Scientist: Our target is a thioredoxin fold domain-containing protein from Haloferacales, possibly just one domain of it.

Target sequence: MTVRLLDFYADWCGPCKTQDPILEEVKEAFGDAFELQKVNVDEEQDVANQYQVRSLPTLIVENDDGVVDRFVGVTQKGDIEAALTEAGA

The starting design, a 65-residue minibinder: GSFYDRDAFWFESFKEYIEQAKNDPDLRREYRDDFNDFVDYFERKGKREAAREMREAFDEIMNAE

Predicted starting complex, target first:
């Protein structure tokens, strides 16, 4: 079971910068239990369209069965970690 | 379907930012300059009604504190 966290961001998105250190804490806590994919919507427009991302920051947690959770706006560590655990991390 | 629209991303992102800042004074203080950048972007694009709406919404939240 592959667990991924997709972090949709852009360079003009100030709140996305607040999200970054929170994701670093989550990655330190979970290690290799999930893959973090950072998606710059200005550079990877097809990916943003694929997941129907319409605002930033947006986090998507998914596994082999599909999307498990979606978070819009700056999301705190506890909510992210709970979603990763639900996805099998 | 769906398509990429930078202006729509900025507008929707600003609305989400305002909703989060409504209940978190630290976010309001931390992102004041980001708010001004959002408004300035829309003013430069000639979207004065949207920019005015954004400014009024932000002022309301900052004054509710």
């Amino acid at each position: 079971m592959t667990v991924r966290l997709l972090d949709f961001y852009a360079d003009w998105c100030g709140p996305c910068k607040t999200q970054d250190p929170i994701l670093e804490e989550v990655k330190e806590a979970f290690g290799d239990a999930f893959e973090l994919q950072k998606v710059n919507v200005d550079e990877e427009q097809d990916v943003a369209n694929q997941y129907q991302v319409r605002s930033l920051p947006t986090l998507i947690v998914e596994n082999d069965d599909g999307v498990v959770d979606r978070f819009v706006g700056v999301t705190q560590k506890g909510d992210i970690e709970a979603a990763l655990t639900e996805a099998g991390a | 379907g769906s398509f990429y629209d930078r202006d729509a991303f900025w507008f929707e992102s600003f609305k989400e930012y305002i909703e989060q800042a409504k209940n978190d004074p630290d976010l309001r203080r931390e992102y004041r300059d980001d708010f001004n950048d959002f408004v300035d972007y829309f003013e430069r694009k000639g979207k004065r009604e949207a920019a005015r709406e954004m400014r009024e919404a932000f002022d309301e939240i900052m004054n509710a504190e």

What does the site look like?

Colleague: Much of it lies in target loops, including W12, C13, V41, V53 to P57, G73 and V74. Helices add G14, P15, T18, Q45 and N49, and a strand adds V72. Every structure and binding effect we discuss is inferred by computation, not observed.

Scientist: The first candidate changes the binder by D5R/E16V/D26Q/E30I. What happens?

Colleague: The starting design has no reliable pose, so the old contacts are unknown. Predicted affinity increases, and this becomes the template, the best design so far, on which further mutations are made. In binder helix 1, R5 hydrogen-bonds to target Q45 and N49, and V16 rests against target V72. In helix 2, I30 meets target T18, while Q26 grazes target Q76. Shedding carboxylates may suit these uncharged surfaces, though no mutation is tested alone.

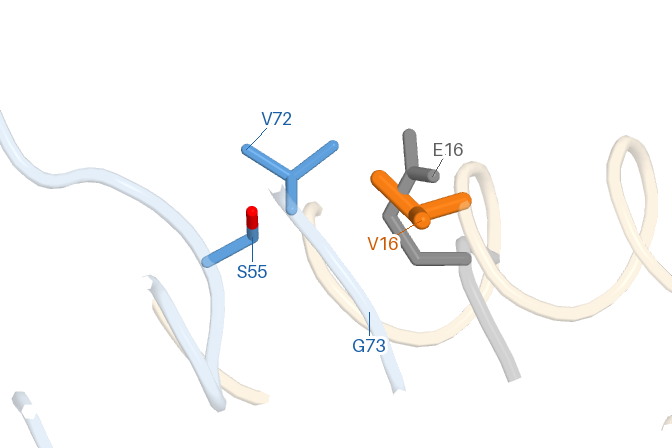
Binder mutation E16V near target S55, V72 and G73, with the old side chain gray, the new one orange and target residues blue. Only one of the repeated predictions is pictured each time, with dashes for its possible hydrogen bonds; the text follows the consensus of the predictions, so the two can differ.

Scientist: What about S13L/Y17G?

Colleague: Both helix 1 residues hydrogen-bond to the backbone of target L56, and Y17 also lies against target P15. The candidate is predicted to bind far worse, with no dependable pose. Both hydroxyls disappear, probably taking those bonds with them, and glycine may also loosen the helix.

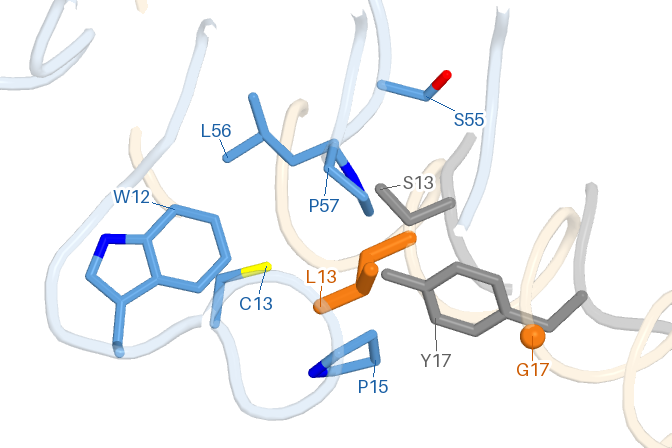
S13L and Y17G beside target W12, P15, S55 and L56.

Scientist: How does R5D/R6G/W10F/V16Q fare?

Colleague: Binder R5 bonds to target Q45 and N49, R6 and W10 lean on target W12, and V16 covers target V72. Predicted affinity decreases sharply, and the binder cannot be placed with confidence. Less cover for the target's tryptophan and a polar group facing its valine could both contribute.

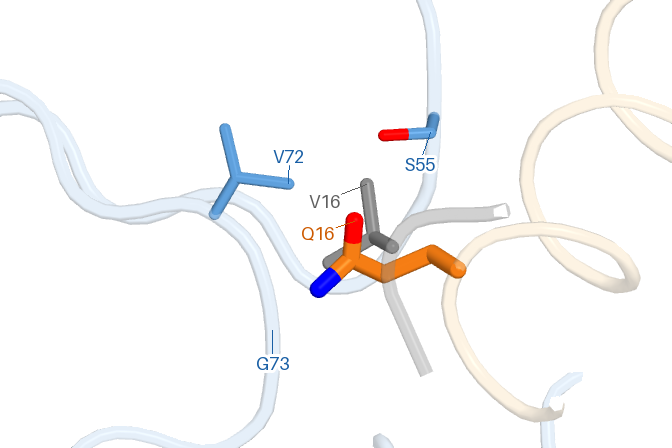
V16Q with target S55, V72 and G73.

Scientist: And E12Q/I30V/Y31E?

Colleague: Binder E12 sits against target R54 and S55, and I30 against target T18. Y31 contacts target P15 and V74 and hydrogen-bonds to the latter's backbone. The calculation disfavors this candidate, leaving its pose uncertain. Glutamate is plausibly a poor substitute for a ring on that nonpolar patch, although the subtler mutations may matter too.

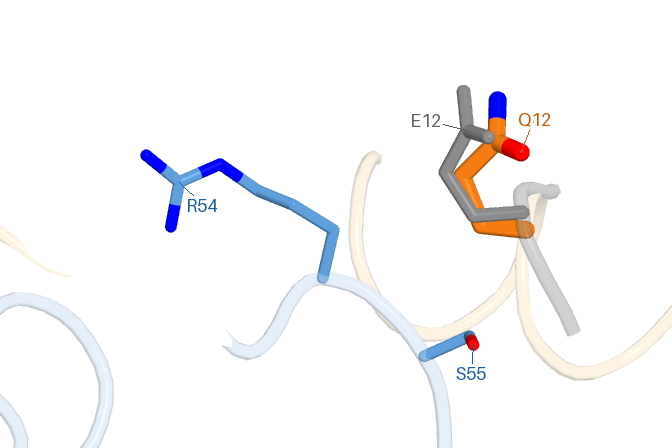
E12Q next to target R54 and S55.

Scientist: What does R6W/W10I/Q20A do?

Colleague: Binder R6 and W10 both touch target W12, while Q20 hydrogen-bonds to the backbone of target V72. The set is predicted to be very damaging, and no clear pose emerges. Alanine's side chain cannot make that bond, and the reshaped pair may fit the tryptophan poorly.

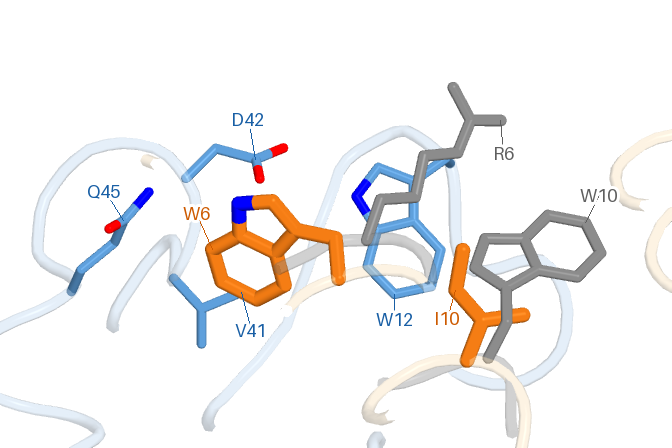
R6W and W10I near target W12, V41, D42 and Q45.

Scientist: Next is E12L/Q20E/D34I.

Colleague: Binder E12 adjoins target R54 and S55, Q20 bonds to target V72, and D34, in helix 2, meets target G14 and P15. Predicted affinity falls steeply, with no trustworthy pose. Leucine gives up a negative charge near the target's arginine, and charged glutamate cannot donate a hydrogen bond as glutamine can. Either might hurt.

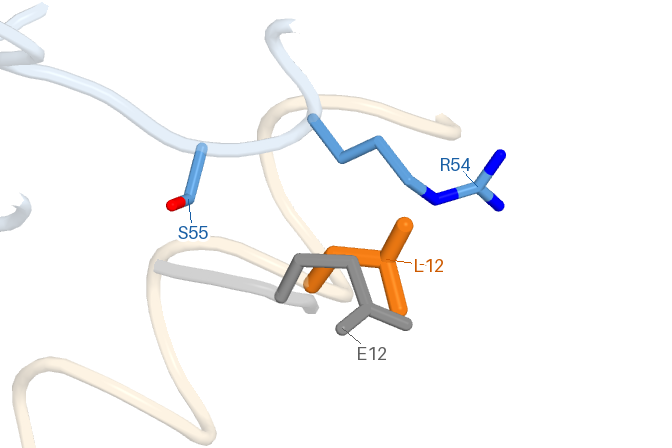
E12L alongside target R54 and S55.

Scientist: What comes of R6Y/A8P/F9K?

Colleague: Binder R6 touches target W12, and A8 only brushes target R54. F9 nestles among target W12, V41 and V53 through L56. This is strongly disfavored by the calculation, and the new contacts are unresolved. Lysine would put a charge in a largely hydrophobic pocket, while proline probably distorts helix 1.

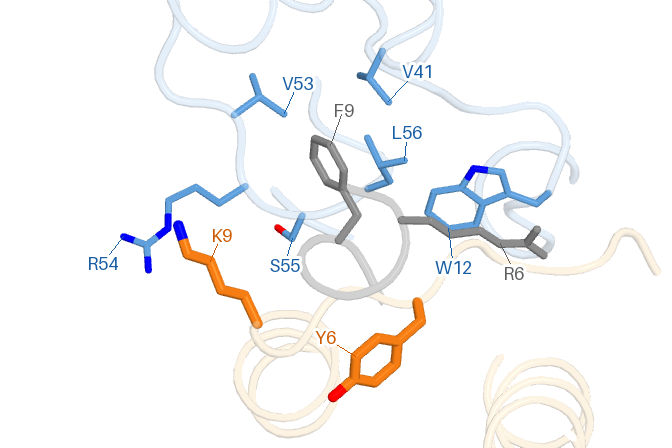
F9K and R6Y, laid onto the template's pose, amid target W12, V41, V53 and L56.

Scientist: How about R5D/W10Y/V16E/I30E?

Colleague: Binder R5 engages target Q45 and N49, while W10, V16 and I30 cover target W12, V72 and T18 respectively. It is predicted to bind worse and lacks a convincing pose. Positions 5, 16 and 30 regain their starting acids, which supports the idea that this combination suits the site poorly, though W10Y clouds the comparison.

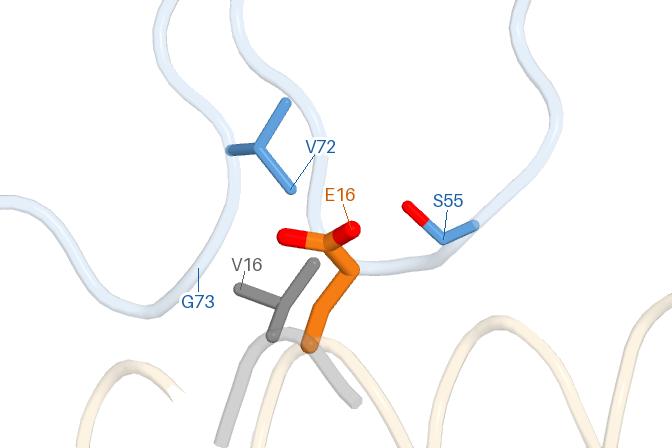
V16E close to target S55, V72 and G73.

Scientist: And W10M/A21S?

Colleague: Both sit in helix 1, where W10 rests on target W12 and A21 makes no lasting target contact. Predicted affinity increases greatly, making this the new template. M10 still touches target W12, and S21 stays off the interface. Flexible methionine may fit the target's indole ring more easily, but the contacts don't explain the gain, and the two mutations aren't separated.

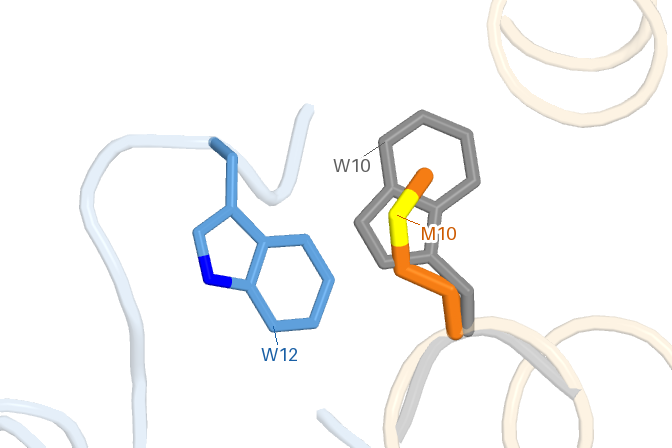
W10M against target W12.

Scientist: What happens with M10W/E12A/Y17G?

Colleague: In this template, M10 meets target W12, E12 skims target R54 and S55, and Y17 contacts target P15 and bonds to target L56. The candidate is predicted to bind much worse. W10 keeps its partner and A12 settles against target S55, but G17 holds nothing. Binder Q20 shifts its backbone bond from target V72 to V74. Losing the tyrosine is a likely cost, perhaps compounded by the return of tryptophan.

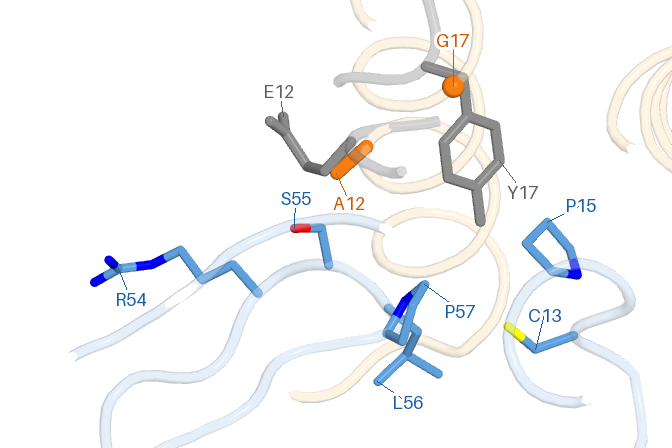
Y17G and E12A near target P15, R54, S55 and L56.

Scientist: What about L27I/Y31F, in helix 2?

Colleague: Both old residues touch target V74, and Y31 also bonds to its backbone and covers target P15. Predicted affinity decreases. I27 retains its contact, but F31 has no stable partner. Binder Q20 loses its bond to target V72 and D34 leaves target P15, although Y4 gains contacts with target V41 and D42. The tyrosine hydroxyl may be what holds the ring in place.

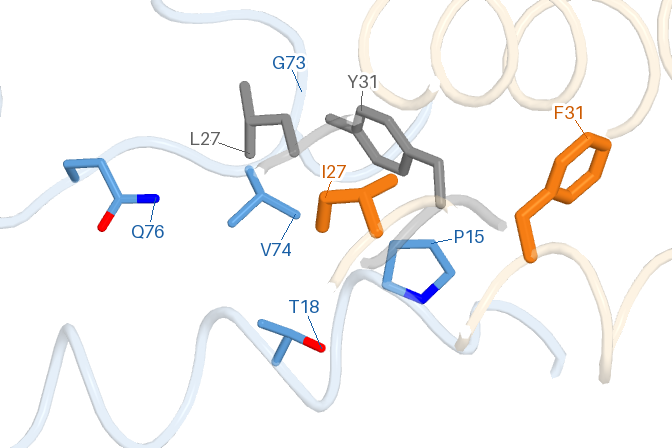
Y31F and L27I beside target P15, T18 and V74.

Scientist: How does M10W/V16L/Y31W do?

Colleague: Binder M10 lies on target W12, V16 on target V72, and Y31 on target P15 and V74. The calculation heavily disfavors it. W10 keeps its contact, and L16 also reaches target G73. W31 covers the same patch as tyrosine but hydrogen-bonds to target T18 instead of the V74 backbone. Binder R6 and I30 lose their packing, and Q20 switches partners, so the added bulk may displace neighbors.

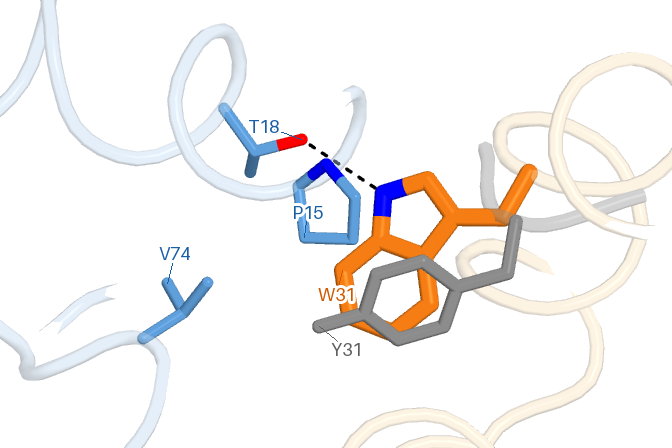
Y31W with target P15, T18 and V74, the old binder laid onto the new pose.

Scientist: And S2A/F3N?

Colleague: These lie in the binder's opening loop, where S2 grazes target Q45 and F3 has no regular partner. The pair is predicted to be damaging. Neither new residue touches the target consistently, so the contacts leave this unexplained.

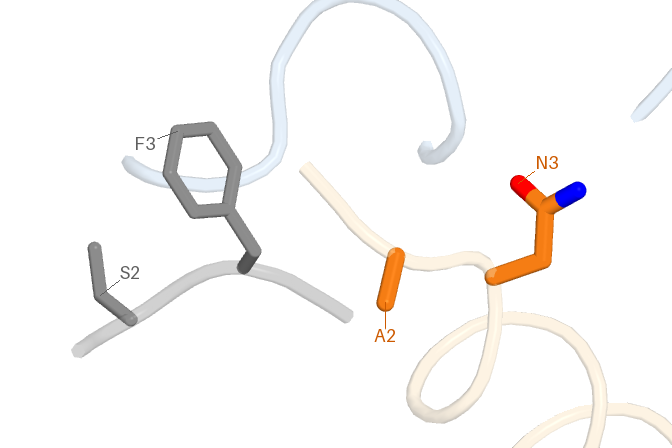
S2A and F3N, the old binder laid onto the new pose, with no target residue near enough to draw.

Scientist: What does R6W/M10V give?

Colleague: Both old side chains press against target W12. Predicted affinity decreases markedly, and the pose becomes uncertain. Long, flexible chains may follow the indole surface better than a rigid ring and a short, branched valine, which is also less suited to helices.

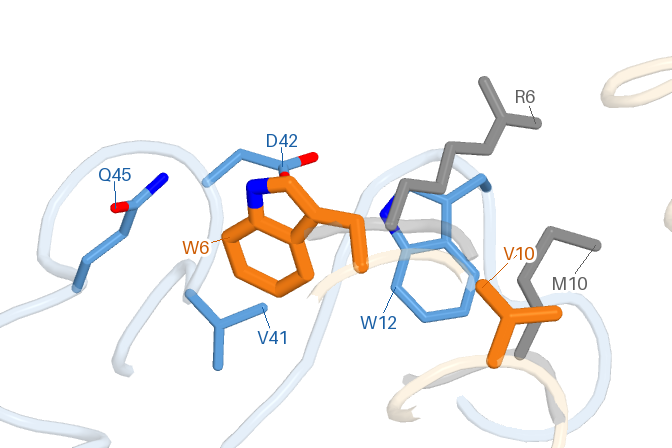
R6W and M10V around target W12, V41, D42 and Q45.

Scientist: Next comes Y4S/E12S/Y17R.

Colleague: Binder Y4 lightly touches target N49, V53 and R54, and E12 skims target R54 and S55. Y17 engages target P15 and the L56 backbone. This is predicted to bind far worse, without a reliable placement. Arginine probably cannot reproduce tyrosine's pairing of ring and hydroxyl, though the serines may share the blame.

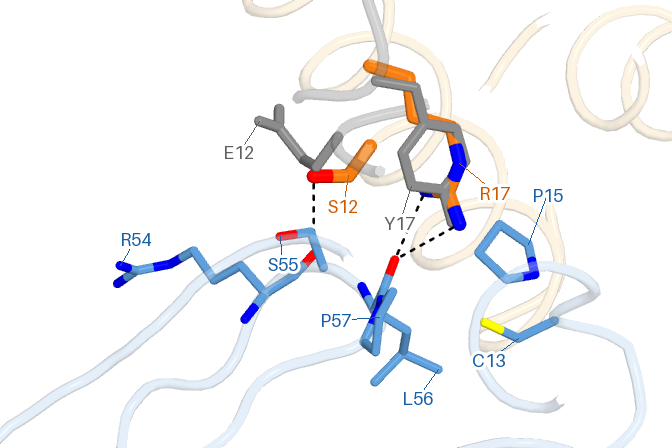
Y17R and E12S by target P15, R54, S55 and L56.

Scientist: What about F3L/R6L/Y31F/F38N?

Colleague: Binder F3 is off the interface, R6 and helix 2's F38 contact target W12, and Y31 engages target P15 and V74. The combination is predicted to be severely damaging, and no firm pose results. Thinner packing around the tryptophan and the missing hydroxyl at binder position 31 are plausible causes.

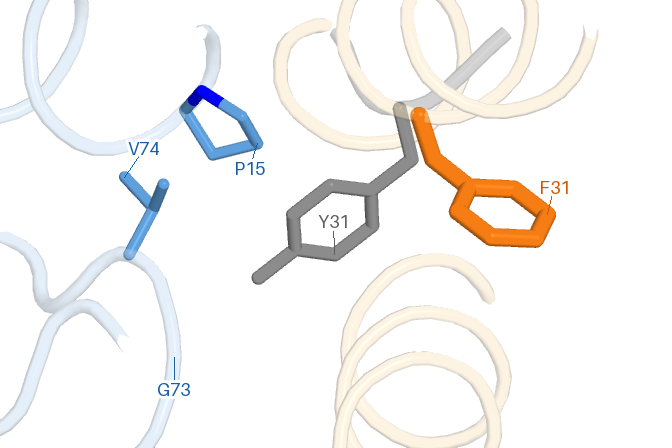
Y31F, laid onto the template's pose, near target P15, G73 and V74.

Scientist: And F9Y/F11K/N36R?

Colleague: Binder F9 occupies the pocket formed by target W12, V41 and V53 through L56. F11 in helix 1 and N36 in helix 2 make no sustained target contact. This candidate is predicted to bind better and becomes the template. Y9 keeps the pocket contacts except target S55, with no new hydrogen bond apparent, while K11 and R36 stay off the interface. The contacts offer no clear reason, though added positive charge might suit this acidic target.

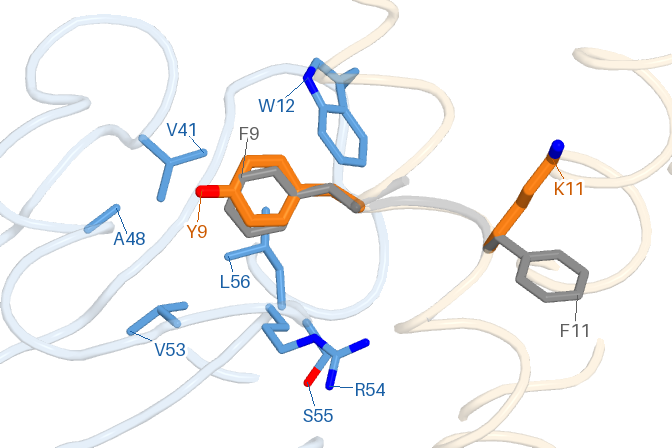
F9Y and F11K with target W12, V41, A48, V53 and L56.

Scientist: Which design is best overall?

Colleague: That one, which carries D5R/F9Y/W10M/F11K/E16V/A21S/D26Q/E30I/N36R. It is predicted to bind far better than the start, with a confidently modelled interface.

Its sequence: GSFYRRDAYMKESFKVYIEQSKNDPQLRRIYRDDFRDFVDYFERKGKREAAREMREAFDEIMNAE

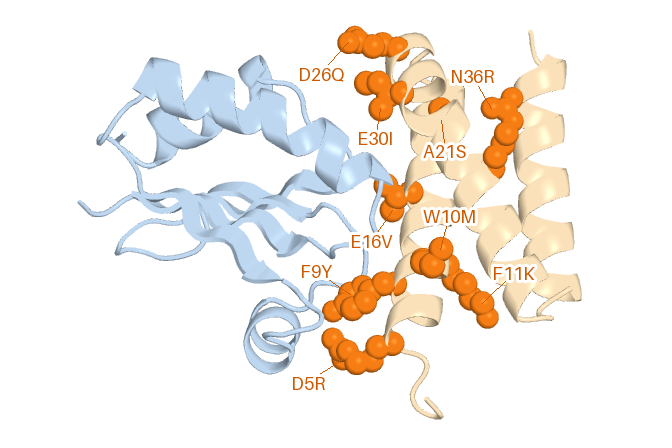
The whole final complex, with the target pale blue, the binder pale orange and side chains that differ from the start as orange spheres.

Scientist: So what does this target want from a binder?

Colleague: The predictions favor nonpolar packing combined with hydrogen bonds to the target's backbone. On binder helix 1, that means an aromatic ring at position 9 for the pocket, and long, flexible R6 and M10 against target W12. R5 meets target Q45, and E12 meets target R54. Moderately sized hydrophobic residues suit positions 16 and 30, facing target V72 and T18, while D34 sits by target G14 and P15. The backbone bonds run from binder S13 and Y17 to target L56, from Q20 to target V72, and from Y31 to target V74.

The calculation disfavors candidates that remove those bonding groups, put lysine in the pocket, restore acids at 5, 16 and 30, return tryptophan to 10, or introduce glycine or proline into helix 1. Since the mutations always come in groups, each preference at a single position remains an inference.